# Fitting a helix to a deaminase domain

A tyrosine stands on a beta strand of our target, at the start of a run of valines and a glycine that ends in a second tyrosine. The target is a CMP/dCMP-type deaminase domain-containing protein from a Pseudomonadota bacterium, and we will follow a 69-residue minibinder that lays its second helix across this strand.

The target sequence: MMNRDTKYLNQAFELAKSVEPVRGARVAAILVHKKYVVGYGYGHMKSHPFQSKYKKNPEAVFFHAETHAIKNALRSIDVEDLRNCTLYVARARMGDGKSKYRRWRTGLAKPCPGCAKCIEDFDVNRVVYTENE

The starting binder: KIIYIIKLIITIKKIKETIKRYYKTKRRLKRAKSTLEQIKASVEIYRAKRRLKKLIKIARELLRILIKQ

In silico complex, binder last:
Amino acid sequence: MMNRDTKYLNQAFELAKSVEPVRGARVAAILVHKKYVVGYGYGHMKSHPFQSKYKKNPEAVFFHAETHAIKNALRSIDVEDLRNCTLYVARARMGDGKSKYRRWRTGLAKPCPGCAKCIEDFDVNRVVYTENE
Amino acid sequence: KIIYIIKLIITIKKIKETIKRYYKTKRRLKRAKSTLEQIKASVEIYRAKRRLKKLIKIARELLRILIKQ
């Protein structure tokens, strides 16, 4: 039996595996309100004014998974409801081993300082992210 | 008076459309084979539920106004 955090983090991981990498990283996020997925996001090379607001360093020139997921969710929920949501962030990477032993592995998906400020500003209840495998 | 009747009719039409969208999206979720499509459908189901709640509140208020007249 899998708890809810493991379930949703696995969903974010599967999403991360399905997206094109940005600067070598495949990162995806989902936002969950109670038992409903209310938003999703993934890293991609599209500049967006919302992401630019949370650019704390030059590396934040693309749309990050966390900020994308929050923006996507606001099409569905009121901003006040974010304090009842959990953001799940996953990084997927293919191992460096030989081809027959290569498999998808989790990577560290701790939000960067810019995304962390976005999460704090919107009062998101909590964040769950993958660690390096 | 008549304006509120027209608004109520429009609101009921929107409710019917939202219910239809909700069930269509539930069928899409059931058939979804990829994680992305599952997530998209789940988000759309949630959006339909919230829209329905809002439309029902509007319809109730319109009925309350019409009954007072």

That first tyrosine is the target's Y36, and the strand runs to Y40. On one side lies a target helix bearing Q11, E14, L15 and S18. On the other, a helix ends in L74, R75 and S76 and leads into a loop with I77 and D78.

Every structure and outcome here is a computed prediction, with no laboratory measurement behind it. Each variant makes one or two substitutions in the binder and is compared with the parent sequence, the best design up to that point.

## 1. Y46M

We begin with Y46M, which is predicted to improve binding. The binder's tyrosine hydrogen-bonds to the target's H33 and lies against Y36, V38, S76 and I77. Methionine keeps only Y36 and V38.

Why might less contact be better? Elsewhere, the binder's S42 gains a hydrogen bond to the backbone of target V37, and binder T35 shifts from target L15 to Q11. Perhaps the slimmer, flexible side chain lets the helix settle differently on the strand. M46 enters the parent sequence.

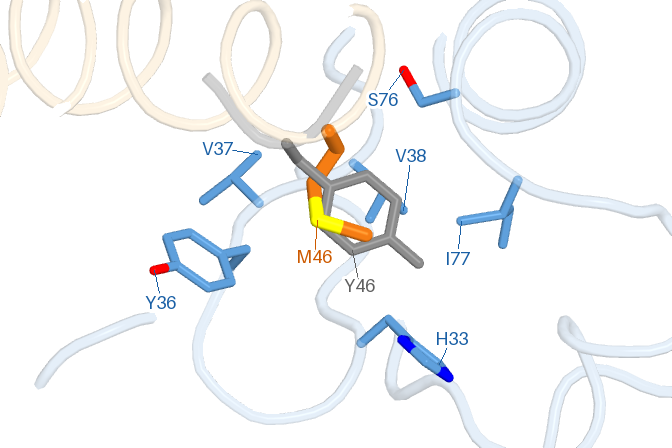
Y46M with the old side chain in gray, the new one in orange, and target residues H33, Y36, V37, V38, S76 and I77 in blue. In every panel, a dashed line is a polar contact in that particular model; the text follows the consensus of the predictions, so the two can differ.

## 2. K40R

With K40R, the modelled interface holds steady. The binder's lysine rests against the target's Y40, whereas arginine only grazes it. Both are long and positively charged, and close contact here seems to matter little. We keep the lysine.

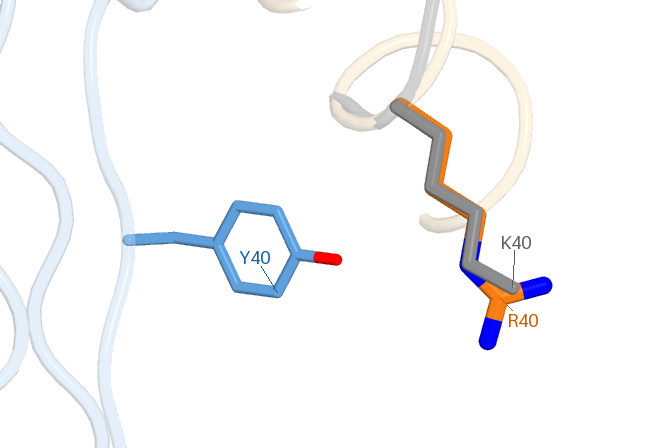
K40R beside target Y40.

## 3. T35H

T35H is expected to reduce affinity. Histidine meets the same target residues as threonine, Q11 and E14. Nearby, binder L36 regains target L15, while binder I39 loses target V37. The bulkier ring may nudge the helix, though the contacts give no clear cause. Threonine stays.

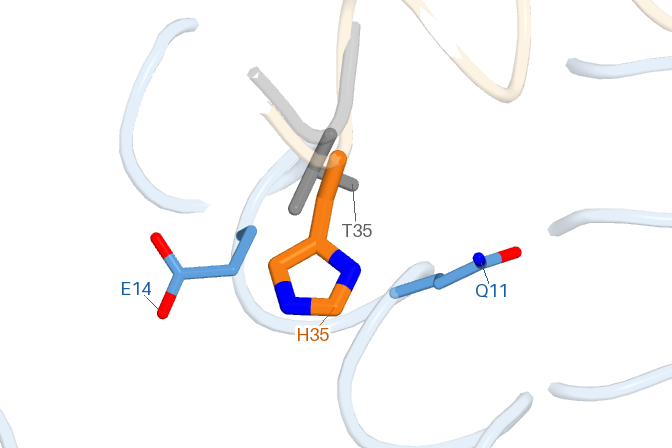
T35H with target Q11 and E14.

## 4. I45L

The modelled interface improves with I45L. Both isomers lie against the target's Y36, so the partner is unchanged. Binder L36 picks up target L15 and binder V43 picks up target G39, while binder I39 lets go of target V37.

Leucine branches farther from the backbone and generally suits a helix better, which may help it settle against the tyrosine. L45 joins M46 in the parent sequence.

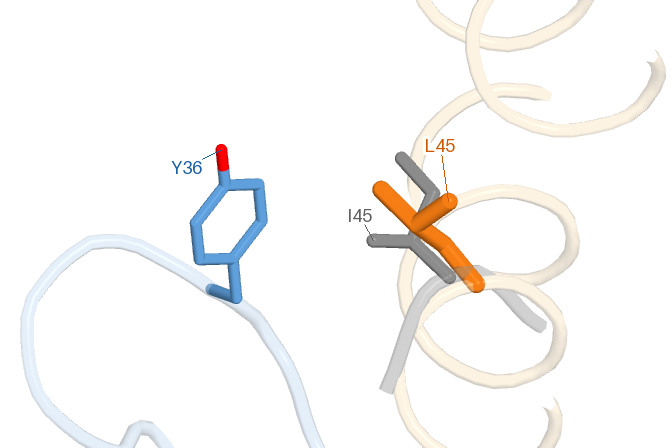
I45L next to target Y36.

## 5. T35I

T35I is predicted to impair binding severely. Isoleucine keeps the target's E14 but loses Q11, as does binder I39. Farther away, the hydrogen bond from binder S42 to the target strand disappears, and binder L29, on the first helix, leaves target Y36.

New hydrogen bonds from binder R47 to target S76 and the backbone of N72 evidently do not compensate. A small polar residue may simply fit better beside a glutamine and a glutamate. The parent sequence stands.

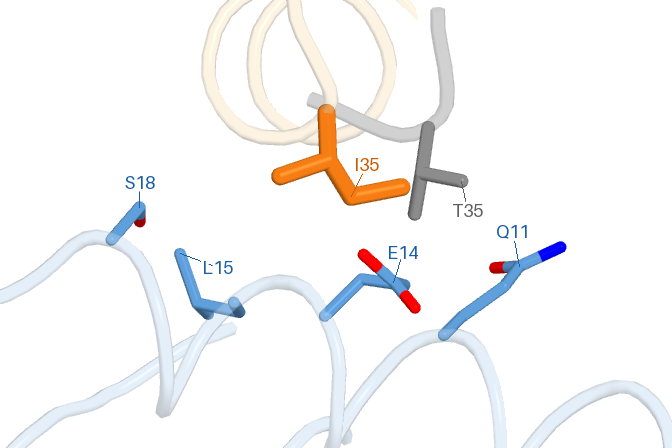
T35I with target Q11, E14, L15 and S18.

## 6. T35V and R47Y

Together, T35V and R47Y are expected to reduce affinity. Valine keeps threonine's contacts with target Q11 and E14 but has no hydroxyl. Tyrosine removes a positive charge from beside the target's R75, still touches that residue, and makes a backbone hydrogen bond to S76.

That sounds attractive, but binder V43 loses its backbone hydrogen bond to target V37, and binder L29 and L36 lose target Y36 and L15, respectively. We cannot separate the two substitutions, and neither is kept.

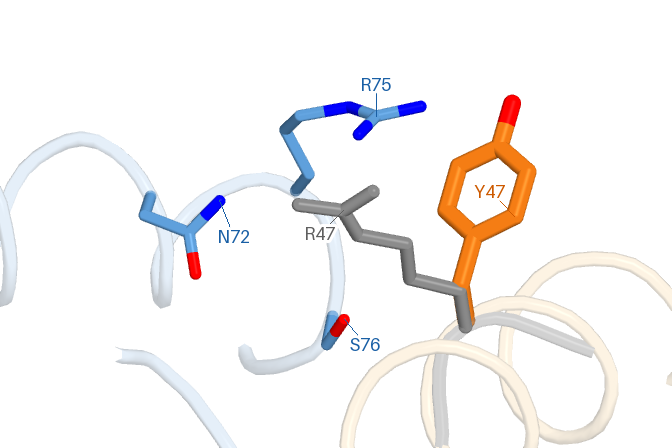
R47Y near target N72, R75 and S76.

## 7. L36F and I39P

The modelled interface deteriorates sharply with L36F and I39P. The binder's leucine touches target L15 and S18, while phenylalanine merely brushes S18. At position 39, proline keeps target Q11 but trades Y40 for V37, and binder Q38 gains a hydrogen bond to Q11.

Proline lacks the backbone NH that a helix relies on, so it is a natural suspect, but the larger phenylalanine could also be responsible. We drop both.

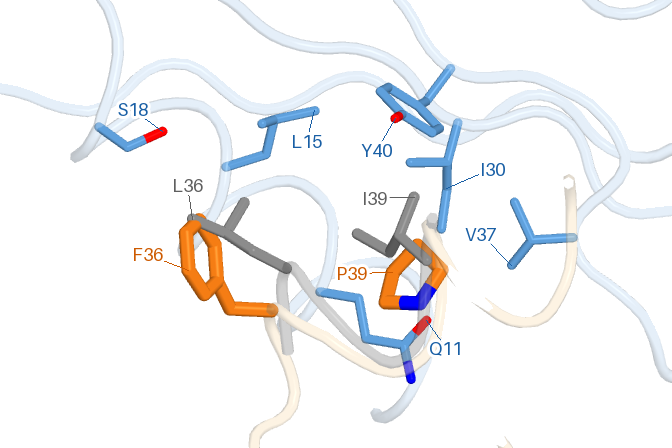
L36F and I39P among target Q11, L15, S18, I30, V37 and Y40.

## 8. S42A

S42A is predicted to impair binding drastically, to the point that the binder can no longer be placed reliably. In the parent sequence, the serine touches the target's V37 and hydrogen-bonds to its backbone.

Alanine is serine without the hydroxyl, and it is comfortable in a helix. We can therefore infer that this hydrogen bond helps locate the binder, satisfying a backbone group on the strand that a methyl cannot. Serine remains.

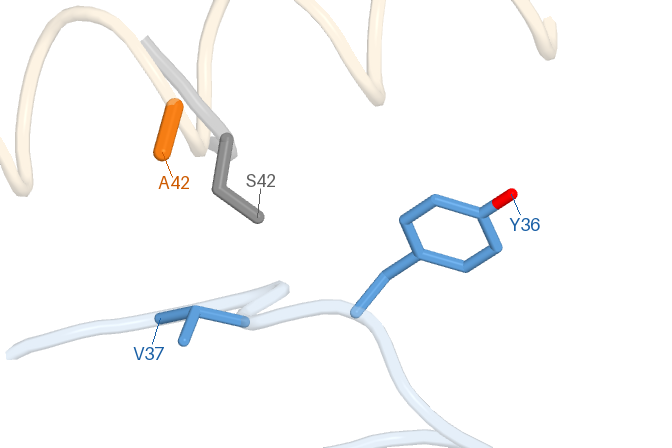
S42A beside target Y36 and V37.

## 9. R50E and K53Q

R50E with K53Q is expected to reduce affinity greatly, and again no dependable binding arrangement emerges. The binder's R50 hydrogen-bonds to the backbone of target L74 and I77, lies along S76 and I77, and forms a salt bridge with D78. Binder K53 has no persistent partner at this stage.

Glutamate would bring negative charge toward an aspartate and backbone carbonyls, a plausible source of trouble. But the second substitution also removes a positive charge and may contribute. Neither goes forward.

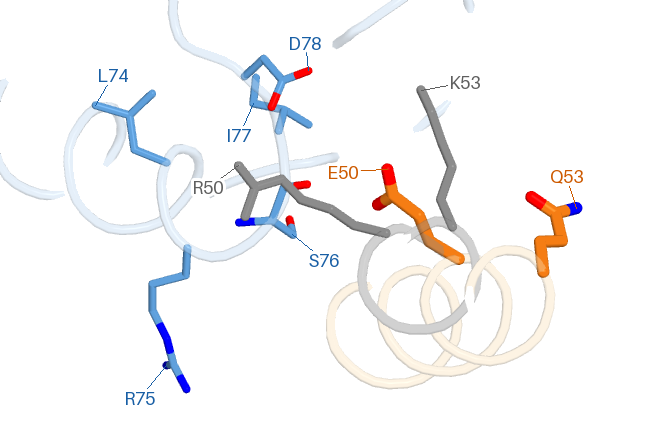
R50E and K53Q with target L74, R75, S76, I77 and D78.

## 10. I39V

With I39V, the modelled interface deteriorates markedly. Isoleucine touches target Q11 and Y40, while valine, one carbon shorter, touches I30 and Y40. Binder L29 and L45 both lose target Y36, and binder V43 loses its backbone hydrogen bond to target V37.

Those distant losses suggest that isoleucine's length helps set how the whole helix sits. We keep I39.

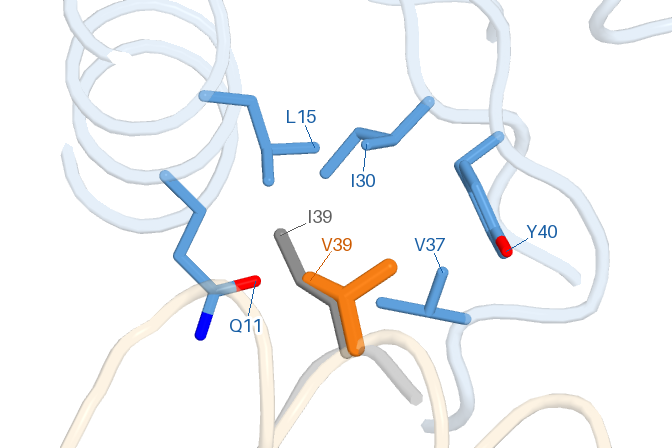
I39V among target Q11, L15, I30, V37 and Y40.

## 11. L45F and R50H

L45F with R50H is predicted to improve binding. Phenylalanine takes over leucine's contact with target Y36, putting ring against ring. Histidine gives up arginine's salt bridge and backbone hydrogen bonds and instead nestles against target R75, S76, I77 and D78. Binder I39 also gains target I30.

So position 50 does not appear to require a salt bridge, and a compact, mostly neutral ring may fit this turn well. We cannot assign the gain to either substitution alone. Both enter the parent sequence.

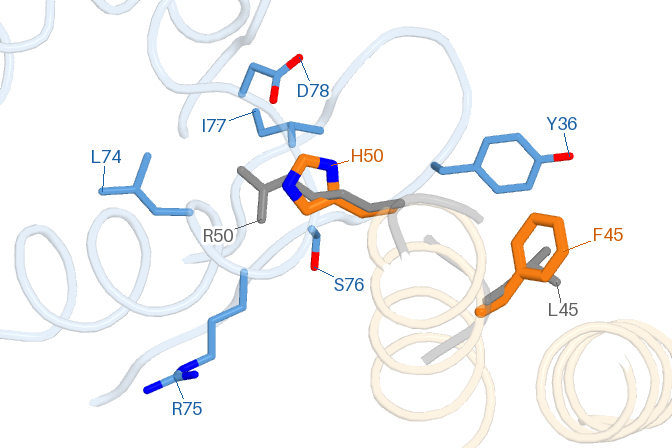
L45F and R50H with target Y36, L74, R75, S76, I77 and D78.

## 12. K54R and K57R

K54R and K57R together leave the expected affinity about the same. Binder K54 only skims target D78, and K57 has no lasting contact. Neither arginine finds a steady partner, and the charge is conserved, so we would expect little difference. The lysines stay.

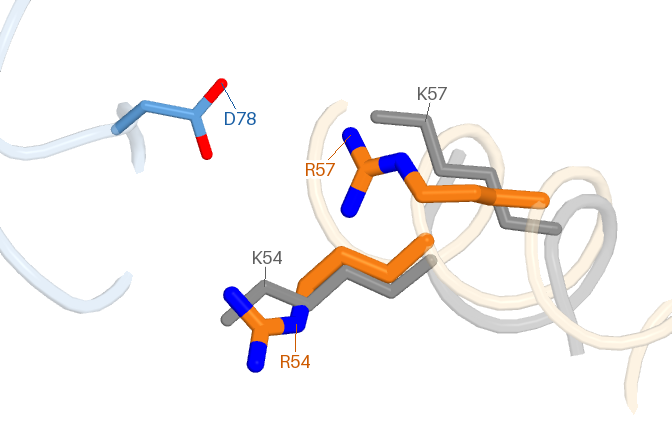
K54R and K57R with target D78.

## 13. K68G

For K68G, the modelled interface is essentially unchanged. This position is next to last in the binder, and neither residue engages the target. Glycine can loosen a helix, but that probably costs little at its tip. We retain the parent sequence.

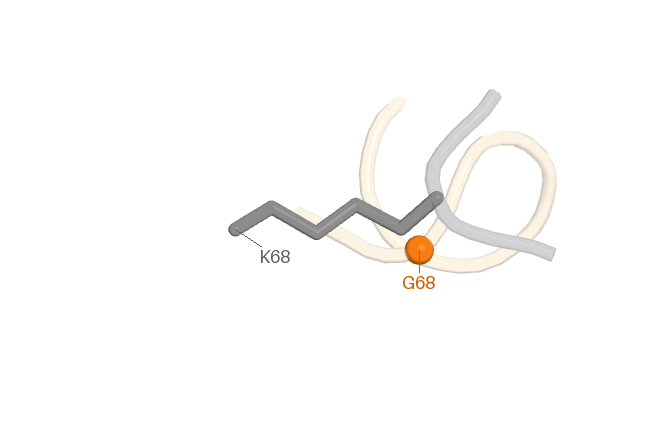
K68G, with no target residue near enough to be drawn.

## 14. K53R

K53R is predicted to have little effect on binding. In the current parent sequence, binder K53 forms a salt bridge with target D78, and arginine does not maintain it. This suggests that the bridge contributes little, as is common for exposed charge pairs. Lysine is kept.

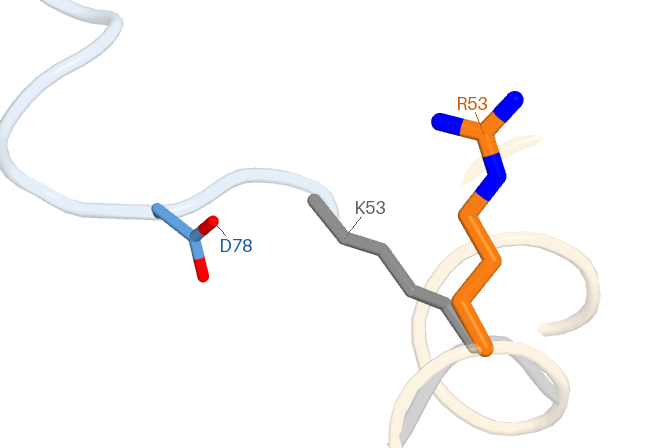
K53R near target D78.

## 15. K57R

On its own, K57R is expected to leave affinity much as it is. Neither side chain makes steady contact with the target, in agreement with the earlier paired substitution. Nothing is carried forward.

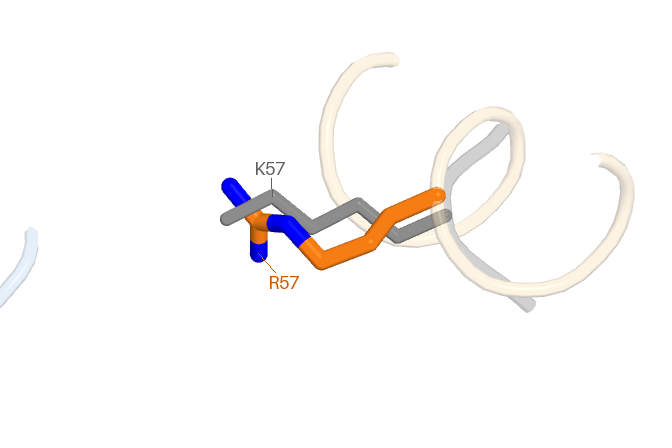
K57R, with no target residue within drawing range.

## 16. F45M

The modelled interface stays comparable with F45M. Methionine lies against target Y36 just as phenylalanine does, so an aromatic ring seems unnecessary here, and a large, flexible hydrophobic side chain can serve. F45 remains.

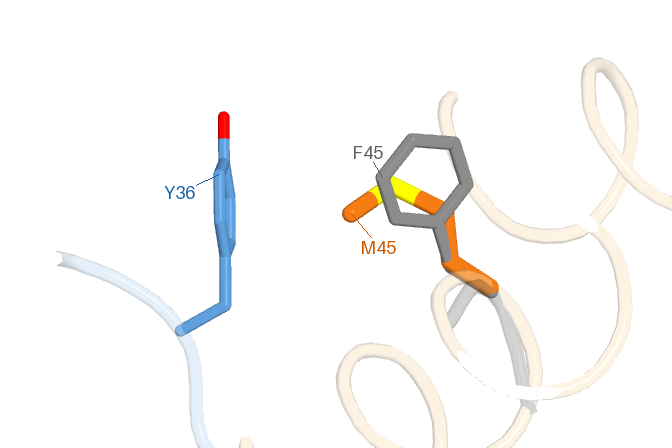
F45M against target Y36.

## What this target wants

The best design comes from variant 11. It differs from the start by I45F, Y46M and R50H, and is predicted to bind far better, with a confidently modelled interface.

Its sequence: KIIYIIKLIITIKKIKETIKRYYKTKRRLKRAKSTLEQIKASVEFMRAKHRLKKLIKIARELLRILIKQ

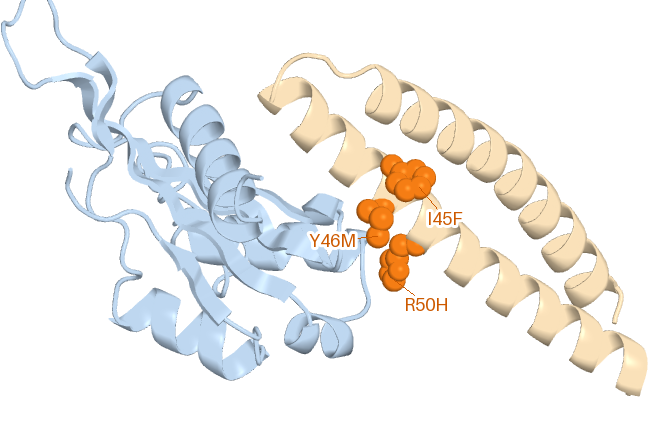
The final complex, with the target in pale blue, the binder in pale orange and the side chains that differ from the start as orange spheres.

The predictions favor a helix laid across the target's Y36 to Y40 strand, with a serine at binder position 42 hydrogen-bonding to the backbone of V37. Hydrophobic binder residues surround that bond: L29, F45 and M46 meet target Y36, V43 covers the strand from V37 to Y40, and I39 reaches Q11, I30 and Y40. Methionine is preferred to tyrosine at 46, and phenylalanine or methionine serves at 45.

At the flanks, they favor the small, polar threonine at binder position 35, facing target Q11 and E14, with binder L36 against L15. At 50, histidine fits against target R75 to D78, though it was tested only alongside F45.

They argue against removing the hydroxyl at 42, shortening I39, or enlarging T35. Proline at 39 and glutamate at 50 are also best avoided, although each was tested with a second substitution. Swapping lysine for arginine around the rim brings no predicted gain.